# Mutating a nanobody against a fungal dioxygenase domain

The target is a prolyl 4-hydroxylase alpha subunit Fe(2+) 2OG dioxygenase domain-containing protein from leotiomyceta.

Target sequence, possibly one domain of the protein: MMEDLQVTRYLEGQQYTNHYDWAANPAARNQTTNRETTFFAVLDVECASCGTRFPKISVDWGVEDERWCNLVDCAAQTELTVRAVAGSAVFWRNLHSDGTGDARTLHAGLPAVGGKKIGLNIWTRRGV

Starting binder, a 118-residue nanobody: QVQLQESGGGLVQAGGSLRLSCAASGSISNILMAGWYRQAPGKEREFVAAIISGGGTLYADSVKGRFTISRDNAKNTVYLQMNSLKPEDTAVYYCAVLQYSGGPSYYWGQGTQVTVSS

This is the structural model for those sequences.
């Protein structure tokens, strides 16, 4: 089941601080579903360092194919940072197979310094 | 699985018009977004326009008011009407489609050249 698509506009200097897309207690919010996956597509971008950061995911980019640096910030080894590249996207699963939230999916939209960023959020939901 | 074929590019004088087409074929399912990007020599690829499921449209500031994106669902085709063309619009134009079929998939065309002479 897919939510209505959401266009997200980051104007100059705007950010979204660390959050999860999944709900820890859906029943407390009168929800019968939870966000299973997130697909975030970057449609347009003017800012230079306004990617998506996952502070609980570490990657040693020094041992990976250097072409990854076209899509991720290879200097950010303790917090996976996906670059905002026009026409690119990032996809992740919010829930473990048992339906519990994956803590590794904590993420932030970094400040849009130097101009705007336009994104498209695509969420799928799963029954709880 | 999905193939995108652009057409309608060419040489046109400044102030003129072109209509680009992007025909999707293959295993077509739920198209969530279709759009156009362009890349001039020595420059990064840039956003031009998108149409999303539900009919919403988005345009780069440099083309707003001059370009119109539209979609023909029966033909699985997206169009870019380009009016009041400027030499700065010279680029290879790429079609992009985001489809959901058991999961999201992103498809790109091979590009069509648009050249605007002064």
């Amino acid at each position: 089941m897919m939510e209505d698509l959401q266009v997200t506009r980051y104007l100059e200097g705007q950010q979204y601080t660390n959050h999860y897309d999944w709900a820890a207690n859906p029943a407390a919010r009168n929800q019968t579903t939870n966000r299973e996956t997130t697909f975030f597509a970057v449609l347009d971008v003017e800012c230079a360092s306004c990617g998506t950061r996952f502070p609980k995911i570490s990657v040693d980019w020094g041992v990976e194919d250097e072409r990854w640096c076209n899509l991720v910030d290879c200097a950010a080894q303790t917090e996976l940072t996906v670059r905002a590249v026009a026409g690119s996207a990032v996809f992740w699963r919010n829930l473990h197979s048992d339906g519990t939230g994956d803590a590794r999916t904590l993420h932030a939209g970094l400040p849009a310094v130097g101009g705007k960023k336009i994104g498209l959020n695509i969420w799928t939901r799963r029954g709880v | 699985q999905v193939q995108l074929q652009e057409s309608g590019g060419g040489l046109v004088q400044a102030g003129g018009s072109l209509r680009l087409s992007c025909a999707a074929s293959g295993s077509i399912s739920n198209i969530l977004m279709a759009g156009w990007y362009r890349q001039a020599p020595g420059k990064e690829r840039e956003f031009v326009a998108a149409i999303i499921s539900g009919g919403g449209t988005l345009y780069a500031d440099s083309v707003k008011g001059r370009f119109t994106i539209s979609r023909d669902n029966a033909k699985n085709t997206v169009y870019l009407q380009m009016n009041s063309l400027k030499p700065e619009d010279t680029a290879v134009y790429y079609c992009a489609v985001l489809q959901y079929s058991g999961g999201p998939s992103y498809y790109w065309g091979q590009g069509t050249q648009v050249t605007v002479s002064s």

The site is largely hydrophobic. It comprises target strand residues V7, T37, F39, V42, L43, D44, G87, A89, F91, I118, L120, I122 and T124, and loop residues M2, L5, E46, A86 and K116.

All structures and mutation effects here are computed, not measured. Mutations are always in the binder, and numbering runs sequentially along each chain, without an antibody scheme.

## CDR1 and CDR2 against the strands

Step 1. Binder G55, in CDR2, has no stable contact with the target. What does G55I do?

Result: Predicted affinity rises, and this becomes the running best. I55 rests on target L5 and V7, probably burying enough hydrophobic surface to outweigh contacts lost by binder M33 and L58.

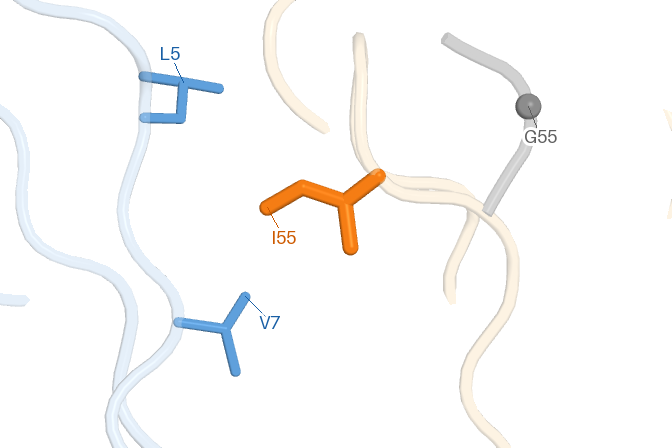
G55I with the old binder laid onto the new pose: old side chain gray, new one orange, target L5 and V7 blue. Dashes in these pictures mark polar contacts in a single prediction; the discussion ignores those that don't recur across predictions.

Step 2. Binder M33 grazes target L43 and L120, while I55 meets target L5 and V7. How does M33F+I55K fare?

Result: Predicted binding is stronger, and both mutations are kept. F33 sits against target L43 and L120, while K55 hydrogen-bonds to the target L5 backbone and still touches V7. Either change could explain the gain.

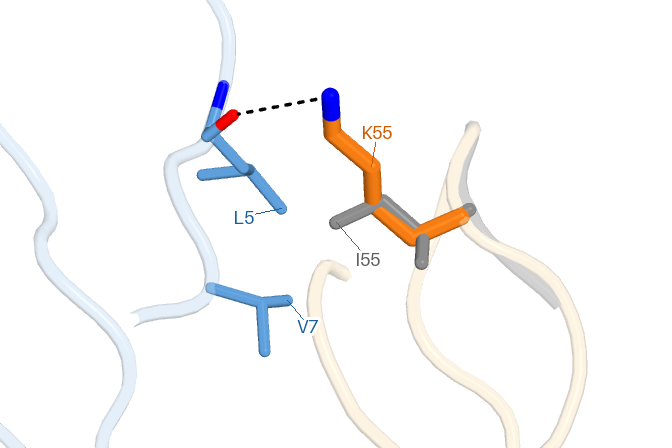
I55K beside target L5 and V7.

Step 3. Binder L58 now lies against target I118. What follows from L58P?

Result: The modelled interaction gets weaker, so leucine stays. P58 holds no lasting contact, although binder K55 adds packing with target L5. Proline may lack the reach or strain the backbone.

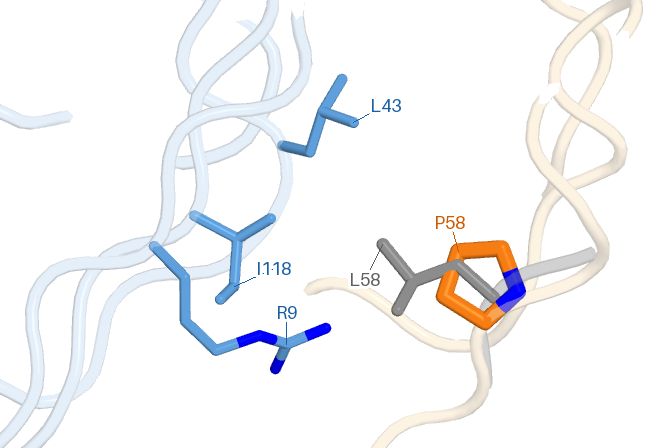
L58P with target R9, L43 and I118.

Step 4. Binder F33 contacts target L43 and L120. How does F33W compare?

Result: It underperforms in silico and is dropped. W33 touches the same two leucines, so the contacts do not explain the loss. Its larger ring may fit less comfortably.

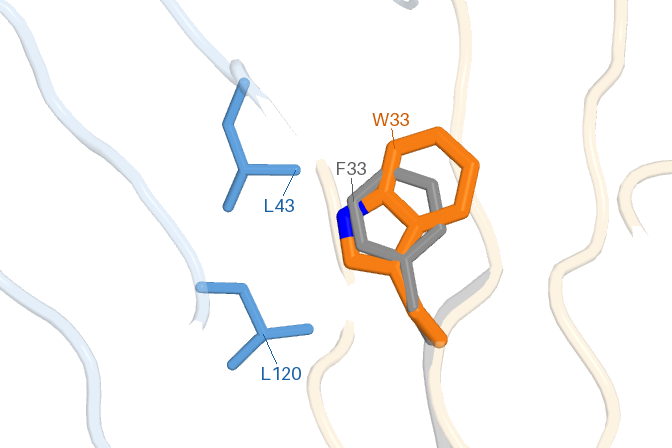
F33W beside target L43 and L120.

## CDR3 and neighbouring CDR1

Step 5. Binder Y106 touches target G87 and A89 and hydrogen-bonds to the G87 backbone. What does Y106F do?

Result: Predicted affinity falls, and tyrosine is retained. The ring now meets target F39 and A41 instead, suggesting that the hydroxyl's hydrogen bond holds tyrosine in place.

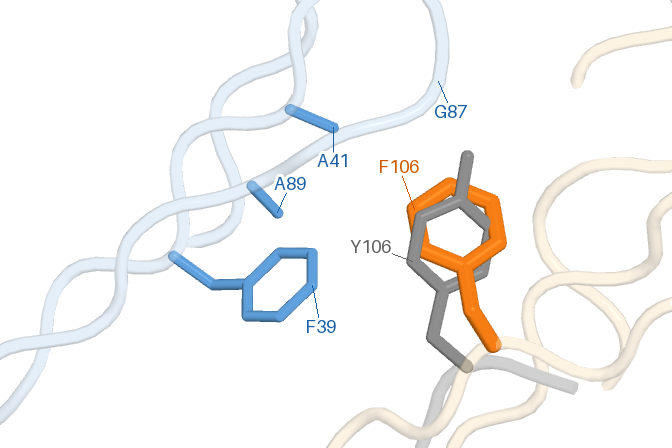
Y106F with target F39, A41, G87 and A89.

Step 6. Binder L32, in CDR1, meets target M2, L5 and I122. What happens with L32Y?

Result: Predicted binding is about the same, and leucine stays. Y32 keeps target M2 and L5. It and binder L98 lose target I122, but binder Y100 picks up that residue and target F39, perhaps compensating.

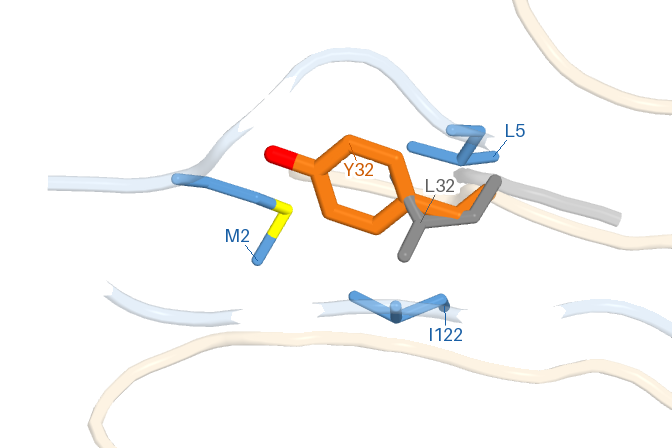
L32Y with target M2, L5 and I122.

Step 7. Binder Y100, in CDR3, lies against target M2 and T124. How does Y100I fare?

Result: The mutation is computed to be unfavorable and is set aside. I100 reaches only target M2, probably because a short, branched chain cannot span what a ring does.

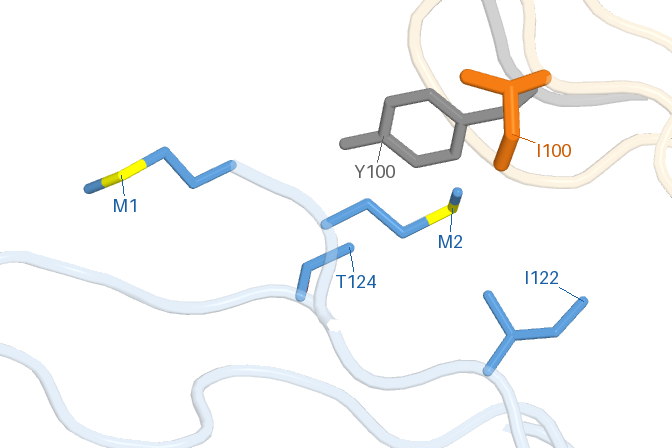
Y100I with target M1, M2, I122 and T124.

Step 8. With binder Y100 still on target M2 and T124, what does Y100W do?

Result: It outperforms the running best in silico and is carried forward. W100 keeps both contacts and adds target F39, F91 and I122. Covering this aromatic, hydrophobic patch apparently outweighs two losses: binder Y37's hydrogen bond to the target L43 backbone, and binder L98's contact with target I122.

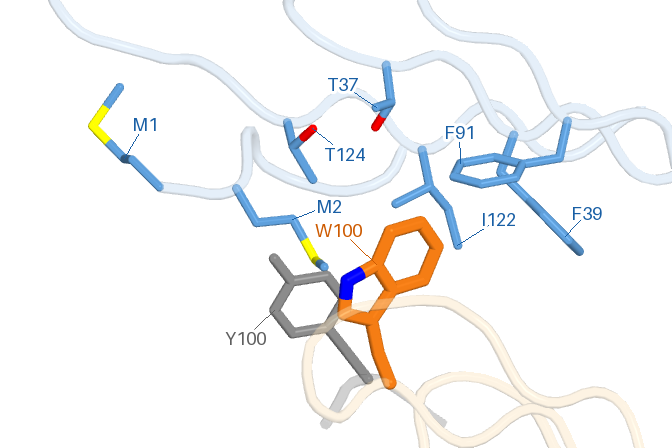
Y100W with target M1, M2, T37, F39, F91, I122 and T124.

Step 9. Binder W100 covers that patch, and P104 shares target F39 and F91 with it. What follows from W100I+P104M?

Result: Predicted binding is weaker, and neither mutation is kept. I100 only brushes target M2, while M104 meets target F39 and I122. Losing the ring is a plausible cause, given step 7, but methionine's share is unknown.

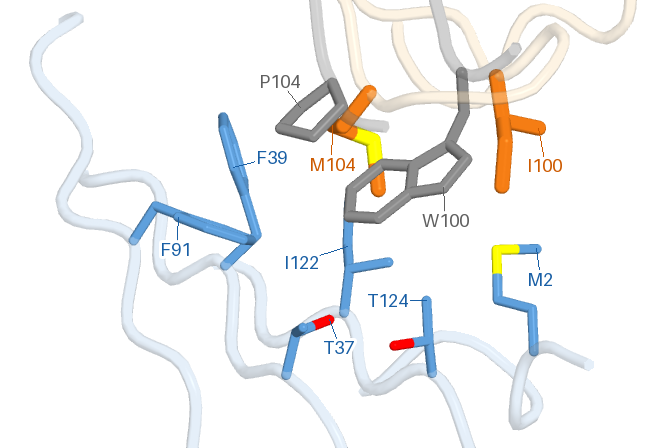
W100I+P104M with target M2, T37, F39, F91, I122 and T124.

## Around target L5 and V7

Step 10. Binder K55 hydrogen-bonds to the target L5 backbone and touches V7. How does K55Q compare?

Result: Predicted affinity hardly moves, so lysine remains. Q55 preserves both interactions and also packs against target L5, suggesting that the positive charge is dispensable.

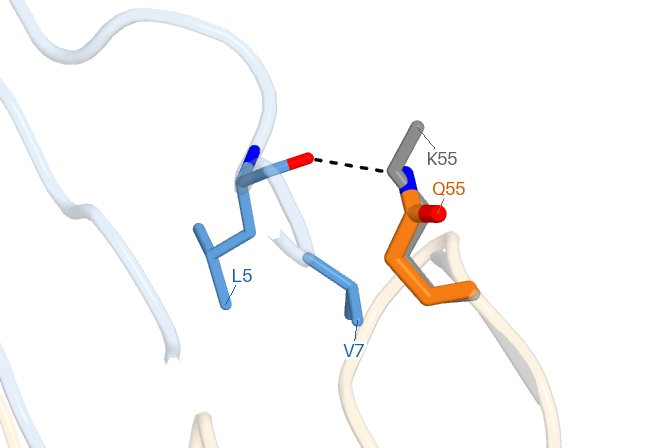
K55Q beside target L5 and V7.

Step 11. Starting from the same lysine contacts with target L5 and V7, what does K55Y do?

Result: The modelled interaction is essentially unchanged, and lysine again stays. Y55 keeps target V7 and hydrogen-bonds to target R9 instead of L5, perhaps an even trade. Binder I52 gains target L5, and binder D61 is no longer near the like-charged target E46.

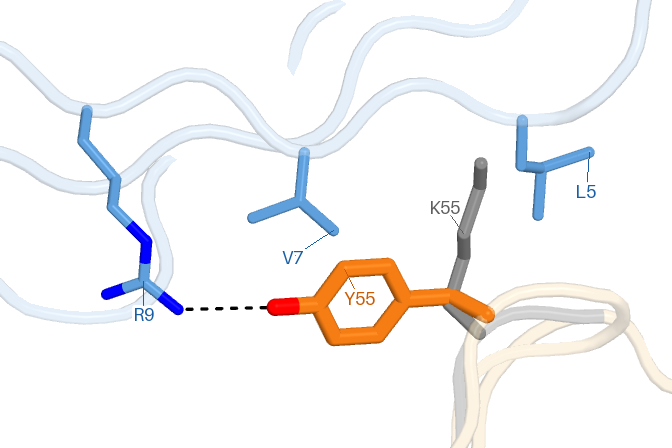
K55Y with target L5, V7 and R9.

Step 12. In the running best, binder L58 now touches target L43. What happens with L58Y?

Result: Predicted binding is similar, and the mutation is not adopted. Y58 meets target V7 instead, and binder Y37 regains its bond to the target L43 backbone. Unlike proline, tyrosine keeps a hydrophobic contact, which may be enough.

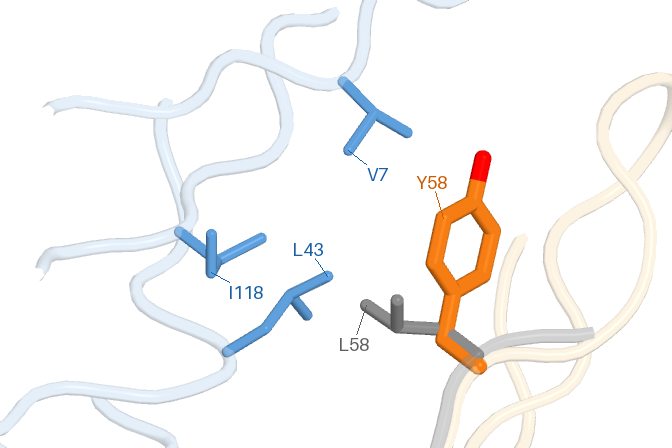
L58Y with target V7, L43 and I118.

Step 13. Binder L32 spans target M2, L5 and I122. How does L32V fare?

Result: It is computed to be roughly neutral, and leucine is retained. V32 touches only target M2. Together with L32Y, this suggests that leucine's other contacts contribute little.

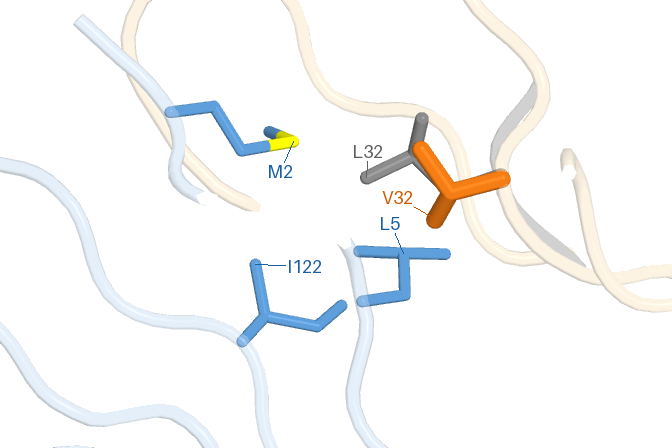
L32V with target M2, L5 and I122.

## Across the face from target V7 to F39

Step 14. Binder I52 rests on target V7 and L120, and binder L98 on target F39. What does I52Y+L98M do?

Result: Predicted affinity falls sharply, and the pair is discarded. Both positions keep their partners, and Y52 adds target L5. However, binder L32 loses target L5, and binder K55 loses its backbone hydrogen bond and target V7. Tyrosine may crowd its neighbours, at a cost that new contacts from binder Y37 and L58 do not repay, but neither mutation is tested alone.

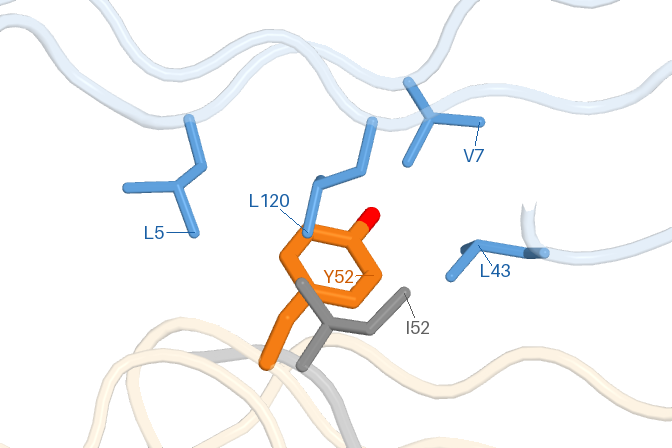
I52Y with target L5, V7, L43 and L120.

Step 15. Binder P104 contacts target F39 and F91. What follows from P104F?

Result: It performs about equally in silico, so proline stays. F104 reaches target M2, F39, F91, I122 and T124, but binder W100 gives up target F39, F91 and I122. The two rings seem to compete for one surface.

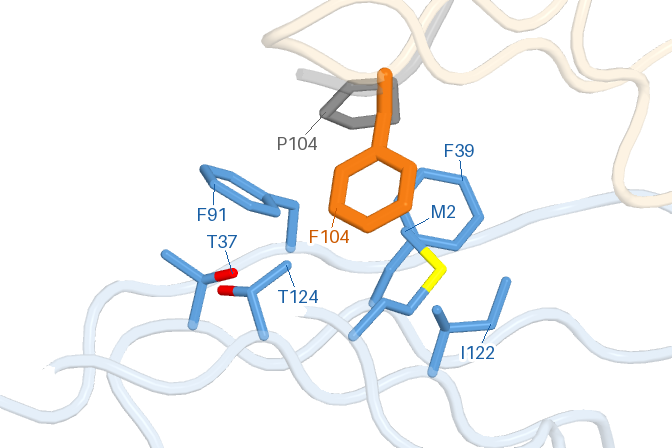
P104F with target M2, T37, F39, F91, I122 and T124.

Step 16. Binder S53 just skims target L5. How does S53E compare?

Result: Predicted binding holds about level, and serine remains. E53 also only skims target L5, so the added charge probably has little to interact with.

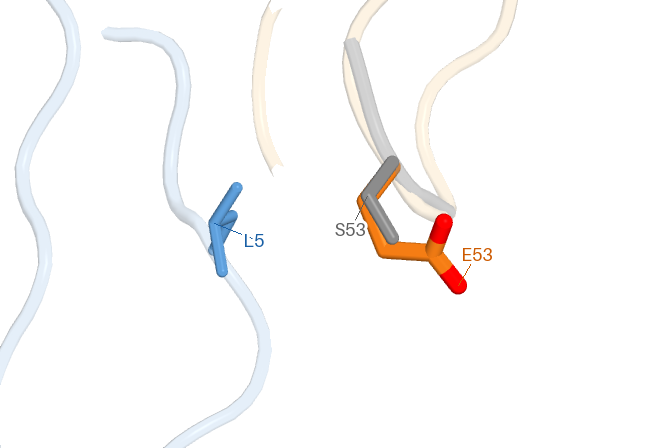
S53E beside target L5.

Step 17. Binder I52 still lies on target V7 and L120. What does I52V do?

Result: Predicted affinity changes little, and isoleucine is kept. V52 only grazes target L5, V7, L43 and L120. Binder Y37 gains packing and a backbone hydrogen bond with target L43, possibly offsetting the looser fit.

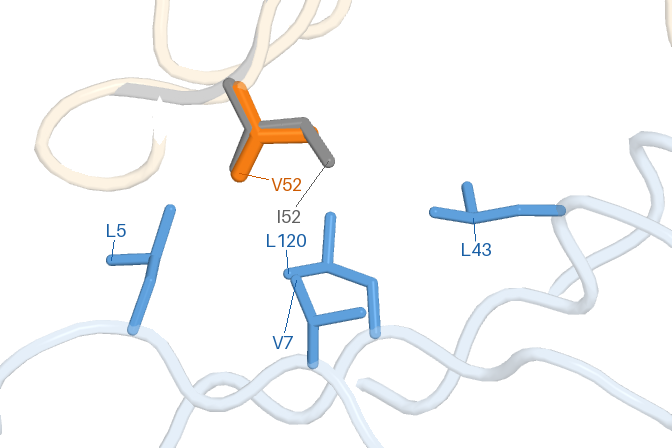
I52V with target L5, V7, L43 and L120.

Step 18. Binder F33 sits against target L43 and L120, and binder L98 against target F39. How does F33V+L98R fare?

Result: The modelled interaction gets much weaker, and both mutations are dropped. The binder cannot be placed reliably, so its new contacts are unknown. Valine may leave a cavity and arginine may bring charge onto a hydrophobic surface, but their effects cannot be separated.

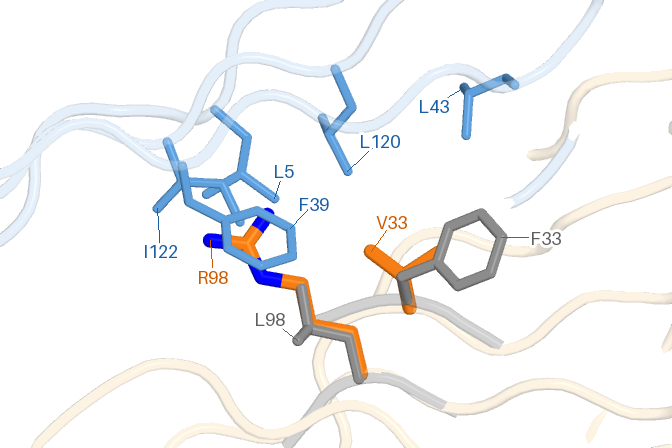
F33V+L98R laid onto the earlier design's pose, with target L5, F39, L43, L120 and I122.

## The whole interface

The best design overall comes from step 8 and differs from the start by M33F+G55K+Y100W. Its predicted binding is far stronger than the starting binder's, and its interface is modelled with confidence.

Final sequence: QVQLQESGGGLVQAGGSLRLSCAASGSISNILFAGWYRQAPGKEREFVAAIISGKGTLYADSVKGRFTISRDNAKNTVYLQMNSLKPEDTAVYYCAVLQWSGGPSYYWGQGTQVTVSS

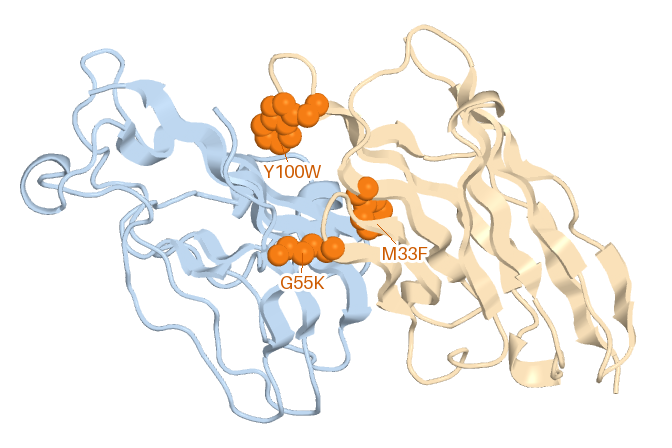
The final complex, with the target pale blue, the binder pale orange and side chains that differ from the start as orange spheres.

The predictions favor a broad aromatic at binder position 100, with tryptophan covering target M2, F39, F91, I122 and T124. They prefer phenylalanine to tryptophan at binder 33, against target L43 and L120, and tyrosine to phenylalanine at binder 106, where it bonds to the target G87 backbone. Binder 55 suits a side chain that reaches target V7 and can hydrogen-bond nearby, with lysine, glutamine and tyrosine about equal.

Binder framework residues Y37, F47 and W108 also make contact, and D61 forms a salt bridge with target K116, though none is tested by mutation. Binder positions 32 and 53 tolerate the substitutions tried, and I52V, L58Y and P104F are near neutral, so extra contacts alone need not raise predicted affinity.

The predictions favor avoiding proline at binder 58, isoleucine at 100, and the pairs I52Y+L98M and F33V+L98R. Those pairs suggest caution about crowding, hollowing out or charging the hydrophobic centre of the interface.